The target is an ASCH domain-containing protein from Methanoregula sp.

Target sequence, possibly a single domain: MAPGGGVMLLFKPYHVWPIWMKEKTETRRLWKRQRAILGSRHQAQTKMYSNEYFAKLDIIEIYQQPLGAMTEQDAKAEGGYTLAQYRHVLEEINGTPWDDKQVVFVVRFEKVPFDHYGTVQQPWLTKEGLQLQNLYLNHLDAVRGACSA

Starting nanobody, numbered sequentially along the chain: QVQLVESGGGLVQAGDSLRLSCAASGRNFSDYRFGWFRQALGKEREFVAVISYSGKVKYYTDSVKGRFTISRDNAKNTVYLQMNSLKPEDTAVYYCARDDPNSFGRFDEPSKYAYWGQGTQVTVSS

Every structure and binding outcome here comes from computation rather than experiment.

Q: Does the D31S, N102D, F104L mutant improve predicted binding to the target?

A: Yes, and it becomes the reference. In CDR3, D102 turns a hydrogen bond to the target's K56 into a salt bridge, while the smaller L104 still rests against the target's R41, Q43 and K56, giving up H42. In CDR1, S31 keeps its contact with the target's P113 and adds F114, which the binder's Y32 and P101 now also reach. Charge pairing and closer packing plausibly help, but no substitution can claim the gain alone.

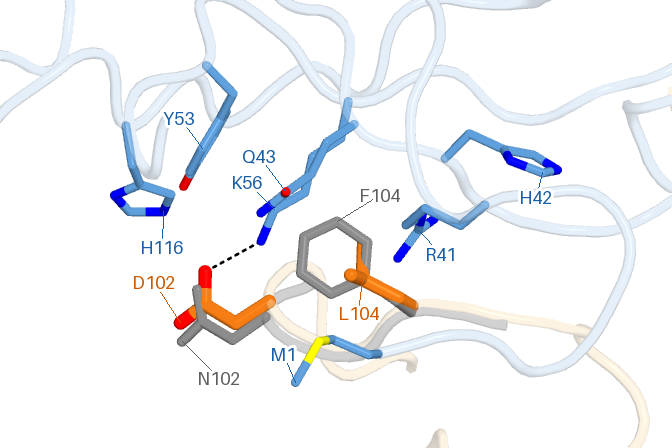
F104L and N102D near the target's R41, H42, Q43 and K56, with old side chains in gray, new ones in orange and target residues in blue. Dashes in these pictures mark polar contacts in a single prediction; the description keeps to bonds found in a majority of the models.

Q: Does S54N with S103R reduce predicted binding?

A: Yes, sharply. In CDR2, S54 hydrogen-bonds to the target's E110, which the longer N54 only grazes. R103 gains a backbone hydrogen bond to the target's R41, but brings positive charge toward it, as the binder's K112 now does too. The lost bond or repulsion could be responsible.

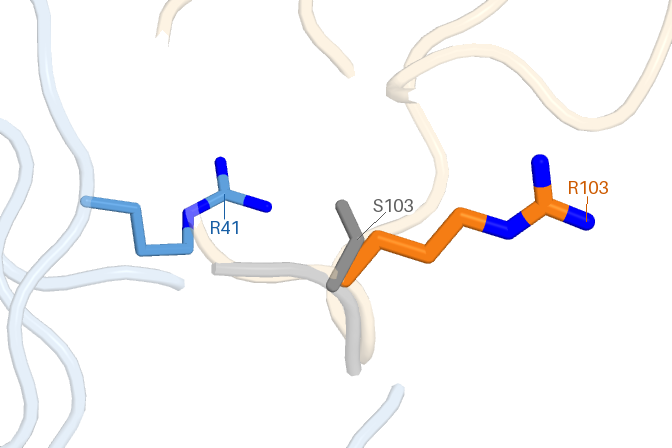
S103R beside the target's R41.

Q: How do S54Y and L104G affect modelled recognition of the target?

A: Recognition suffers badly, and no reliable complex emerges, so we can reason only from the old contacts. Tyrosine may be too large to reproduce serine's bond to the target's E110, and glycine has no side chain to lay against the target's R41, Q43 and K56.

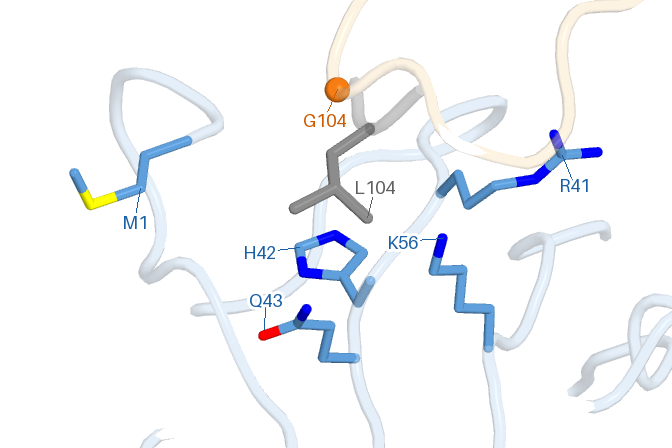
L104G laid onto the reference pose, with the target's R41, H42, Q43 and K56.

Q: Would V57H, D102Y and F107L together be expected to mature affinity?

A: No, predicted affinity erodes severely, and the binder's placement becomes uncertain. Y102 cannot form a salt bridge with the target's K56. H57 puts a polar ring where valine met the target's I60, and L107 removes the flat ring lying over the target's G39. Any of these could matter.

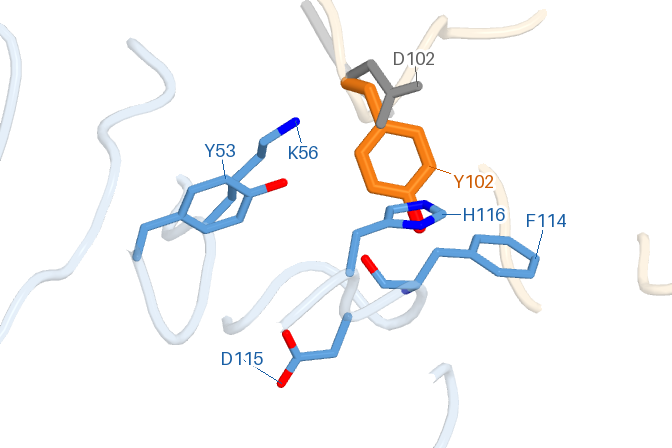
D102Y laid onto the reference pose, near the target's K56, F114, D115 and H116.

Q: Up, down or flat: where do S31D, D99E and P101Y take predicted binding?

A: Far down, with no trustworthy pose. In the reference, S31 and P101 both touch the target's F114, and D99 forms a salt bridge with the target's R41. Glutamate keeps the charge but lengthens the reach, replacing proline may loosen CDR3, and D31 undoes an earlier substitution.

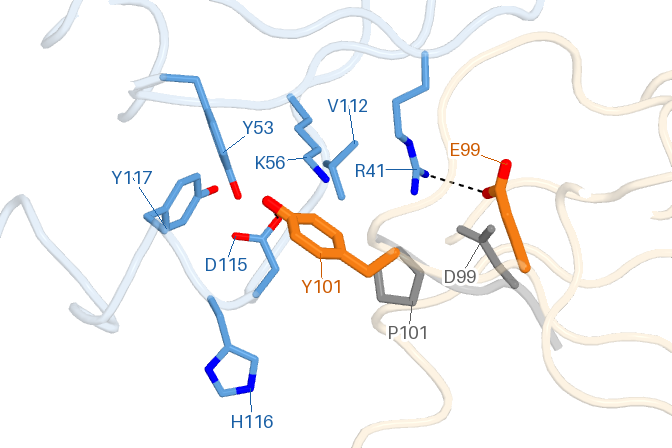
P101Y and D99E among the target's R41, K56, V112 and H116.

Q: Do S54K and G105T push predicted affinity up or down?

A: Steeply down, and the model cannot settle on a complex. Lysine might seem a natural partner for the target's E110, but it is much longer than the serine that bonds there. G105 pairs backbone to backbone with the target's R41, a close approach that branched threonine may obstruct.

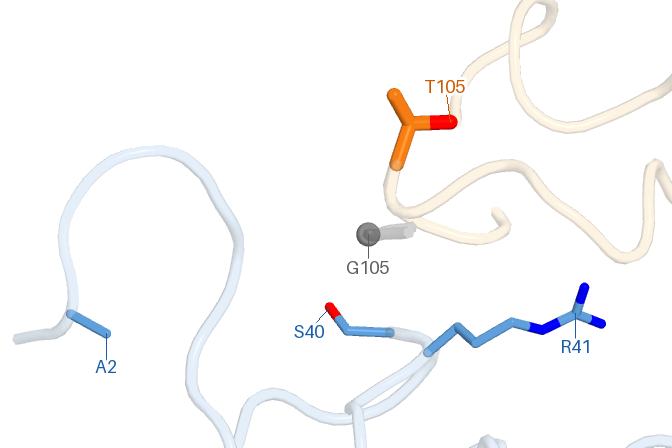
G105T beside the target's S40 and R41.

Q: Is the Y53N, Y59F mutant a predicted improvement?

A: No, a large regression. The binder's Y53 hydrogen-bonds to the target's D58 and lies across E110, V112 and P113, whereas asparagine merely brushes that patch. F59 lacks the hydroxyl that bonded to the backbone of the target's I59, and sits against L38 and G39 instead. The binder's G105 gains a bond to the target's S40, but S31, Y32 and P101 all lose the target's F114, suggesting a wider shift.

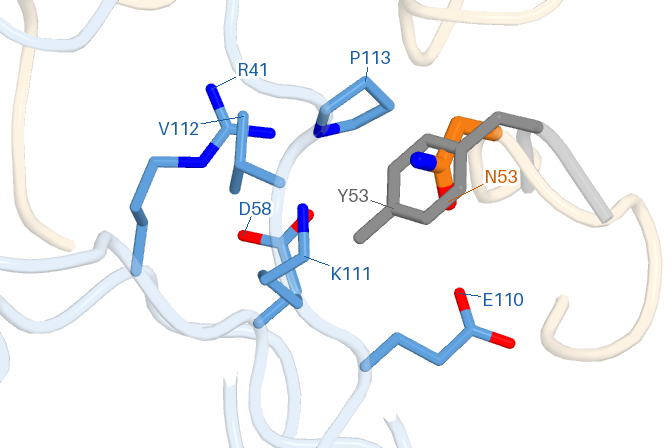
Y53N with the target's D58, E110, K111, V112 and P113.

Q: Does combining L104Y and F107L weaken modelled binding?

A: Yes, greatly, leaving no dependable pose. The starting design had phenylalanine at 104, so a ring can fit beside the target's R41, Q43 and K56, though tyrosine's hydroxyl may not. Alternatively, leucine at 107 may cover the target's G39 poorly.

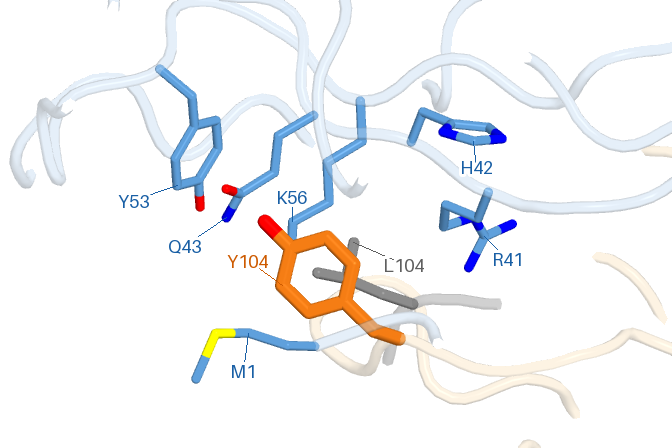
L104Y laid onto the reference pose, near the target's R41, H42, Q43 and K56.

Q: What happens to predicted recognition with R106P and F107L?

A: It deteriorates heavily, and the docking is unresolved. R106 leans on the target's I37 and hydrogen-bonds to the backbone of L38. Proline lacks that reach, and its rigidity could disturb the neighbouring backbone bond from position 107 to the target's G39. F107L again has a companion, so its own cost is unknown.

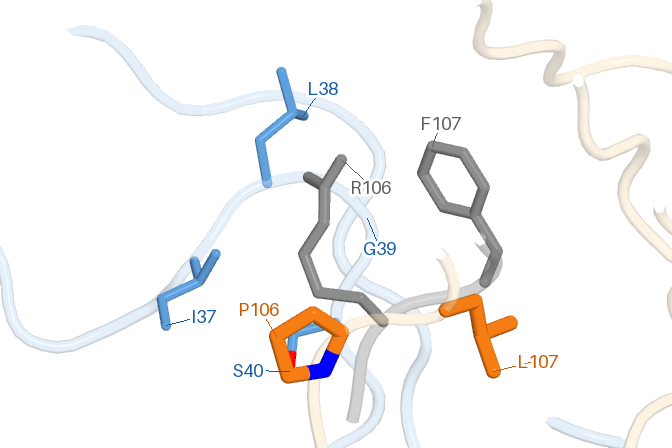
R106P and F107L along the target's I37, L38, G39 and S40.

Q: Would S52R with R106F count as affinity-maturing in the model?

A: No, predicted affinity falls a long way, without a credible complex. S52 hydrogen-bonds to the target's E110, and arginine may be too bulky there despite its complementary charge. F106 could suit the target's hydrophobic I37, but its side chain cannot bond to the backbone of L38.

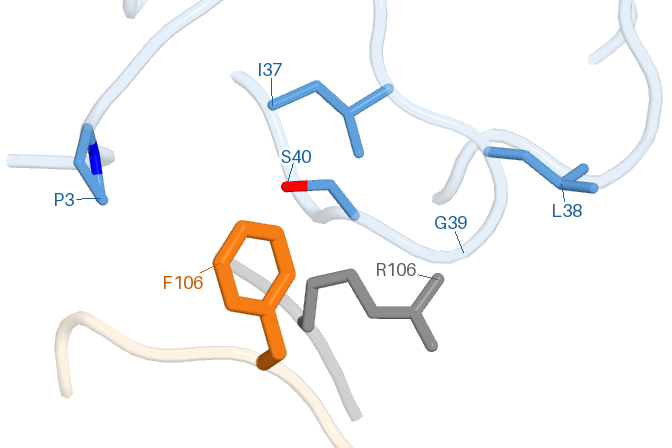
R106F laid onto the reference pose, with the target's I37, L38, G39 and S40.

Q: Is predicted binding up, down or flat for N28V with G105A?

A: Down by a wide margin, with no convincing placement. N28 in CDR1 only skims the target's F114, so its contacts explain little. G105A adds just a methyl group, but even that might crowd the backbone pairing with the target's R41 or disfavor a turn that needs glycine.

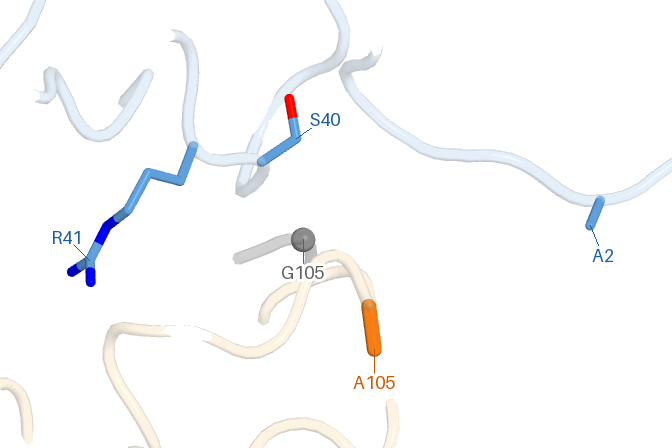
G105A next to the target's S40 and R41.

Q: Which way do F107Y and A114D move predicted affinity?

A: Up, and both enter the reference. Y107 keeps phenylalanine's backbone hydrogen bond to the target's G39 and still lies against it. Glycine leaves a backbone exposed, which plausibly suits a flat ring better than leucine. The binder's position 114 makes no lasting target contact before or after, so the contacts do not explain the gain.

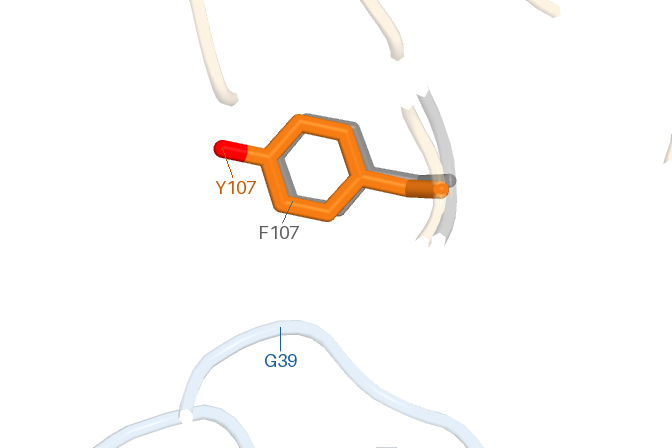
F107Y with the target's G39.

Q: Does the Y53F, S54I, L104A mutant improve on the reference in the prediction?

A: No, it is much worse, and its pose is unreliable. F53 keeps the ring that spans the target's E110 to P113 but drops the hydroxyl that can bond to D58. I54 offers the target's E110 no side-chain hydrogen bond, and A104 offers less surface to its R41, Q43 and K56.

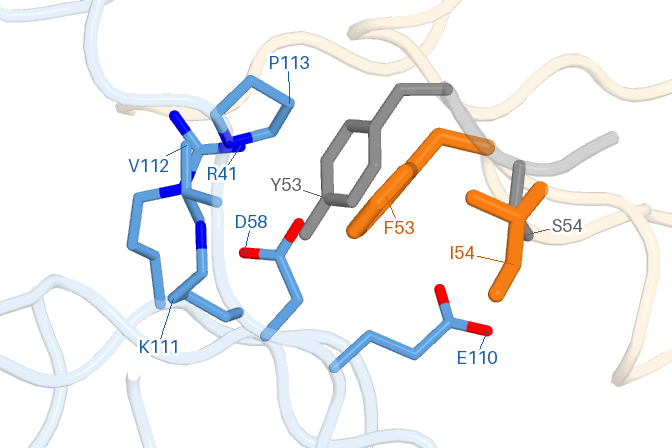
Y53F and S54I near the target's D58, E110, K111, V112 and P113.

Q: Do R33L and V57Y lower predicted binding?

A: Yes, drastically, and no clear binding mode remains. R33 in CDR1 sits near the target's like-charged R41, so removing it might look helpful, but it also forms a salt bridge with the target's D58. Leucine forfeits that bridge, while tyrosine may overfill the place where V57 meets the target's I60 and E110.

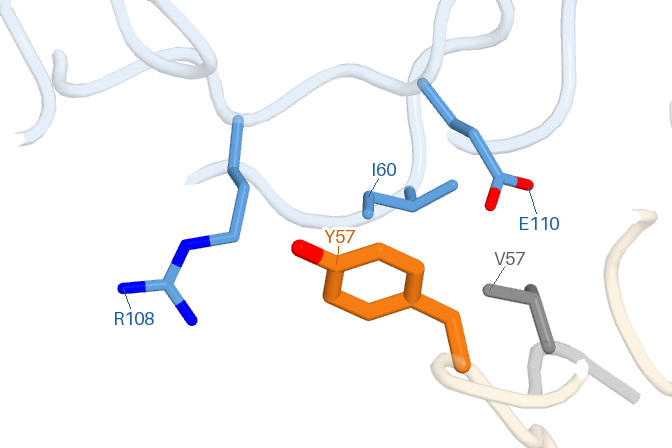
V57Y beside the target's I60, R108 and E110.

Q: How well is the target predicted to be recognised after S54A, D100N and G105A?

A: Far less well, with the complex left undetermined. A54 loses the hydroxyl that bonds to the target's E110. D100 and G105 both bond to the target's R41 through backbone atoms, which the new residues retain, but N100 removes a nearby negative charge and A105 may distort the loop.

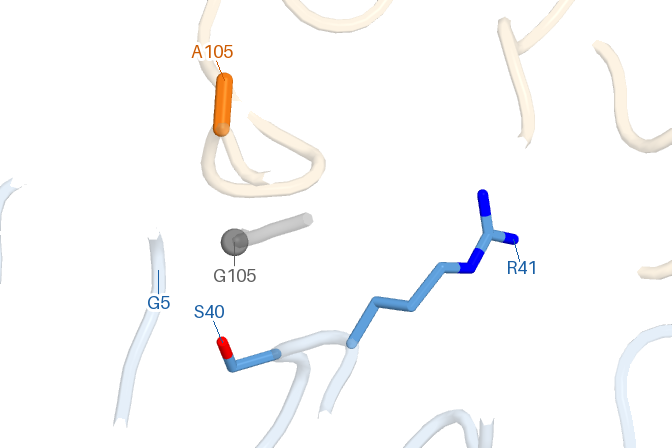
G105A laid onto the reference pose, with the target's G5, S40 and R41.

Q: Are S52N and P110L expected to mature affinity?

A: Yes, predicted affinity rises, and this mutant becomes the reference. N52 preserves serine's hydrogen bond to the target's E110, so a compact amide appears to fit here. The binder's position 110, in CDR3, has no persistent target contact as proline or leucine. Loop flexibility may change, but the contacts leave the gain unexplained.

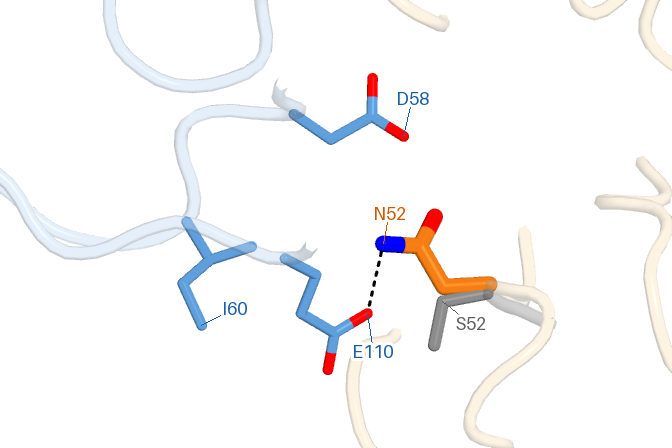
S52N with the target's D58, I60 and E110.

Q: Up, down or flat: what is predicted for S31I with D102W?

A: Down, substantially. I31 still touches the target's P113 and F114, though the binder's N28 loses the target's V120. W102 keeps a backbone hydrogen bond to the target's K56 and adds packing against D115 and H116, but gives up the salt bridge. The added surface may be poor compensation for that charge pair.

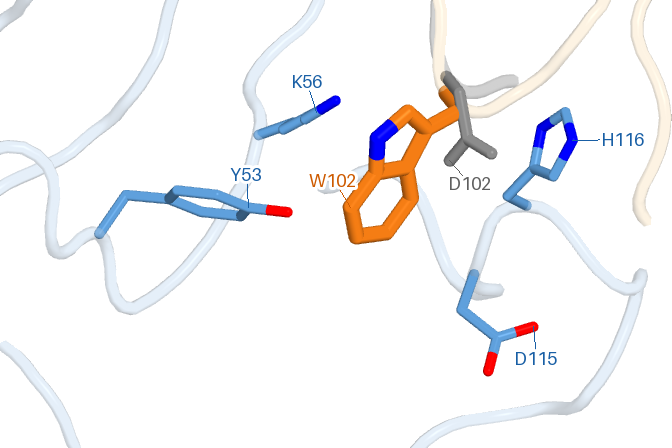
D102W among the target's Y53, K56, D115 and H116.

Q: Do S31T and D100E raise or lower predicted affinity?

A: They lower it considerably. E100 retains the backbone bond to the target's R41, while T31 trades the target's F114 for a hydrogen bond to D115. The binder's Y32 moves from the target's F114 to H116, and N28 loses the target's V120. Bonds also shift in CDR2, where Y53 gains the target's R41 but loses the E110 backbone, and Y59 gains the I60 backbone. These new bonds seem not to repay the disturbed packing.

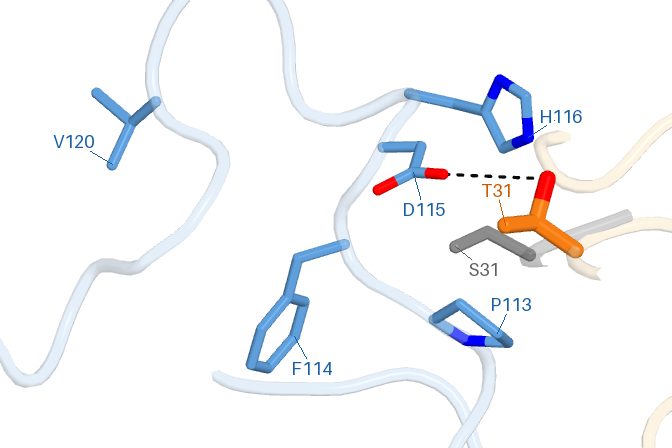
S31T near the target's P113, F114, D115, H116 and V120.

The best design carries D31S, S52N, N102D, F104L, F107Y, P110L and A114D. It has a confidently modelled interface and is predicted to bind far better than the starting nanobody.

Its sequence: QVQLVESGGGLVQAGDSLRLSCAASGRNFSSYRFGWFRQALGKEREFVAVINYSGKVKYYTDSVKGRFTISRDNAKNTVYLQMNSLKPEDTAVYYCARDDPDSLGRYDELSKYDYWGQGTQVTVSS

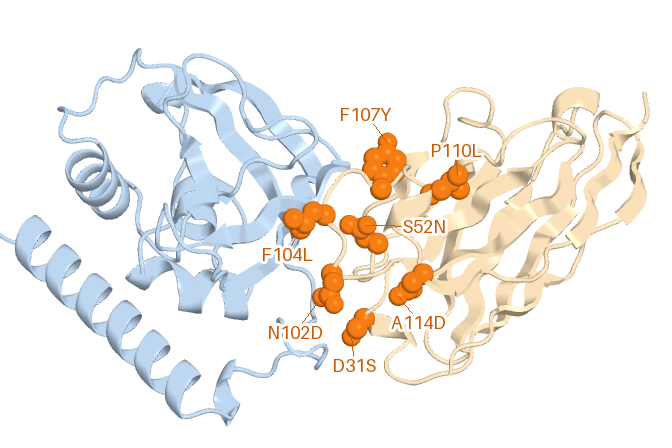
The whole final complex, with the target in pale blue, the binder in pale orange and side chains that differ from the start as orange spheres.

What does this target want from a binder? Since no substitution was tested alone, each preference is an inference. Along the target's I37 to Q43, the predictions favor a CDR3 that pairs backbone to backbone, with glycine at 105 and an aromatic ring at 107, supported by leucine at 104 and arginine at 106. They also favor matched charges: the binder's D99, D102 and R33 against the target's R41, K56 and D58, respectively.

Around the target's E110, they favor compact hydrogen-bonding side chains, asparagine at 52 and serine at 54. The binder's Y53 supplies both a ring and a hydroxyl, and V57 gives the target's I60 a small hydrophobic partner. At the target's P113 and F114, a small serine at 31 is favored, with Y32 and P101 also touching F114.

The predictions argue against replacing S54 or G105, putting leucine at 107, trading salt bridges for hydrophobic bulk, or pulling CDR1 away from the target's F114.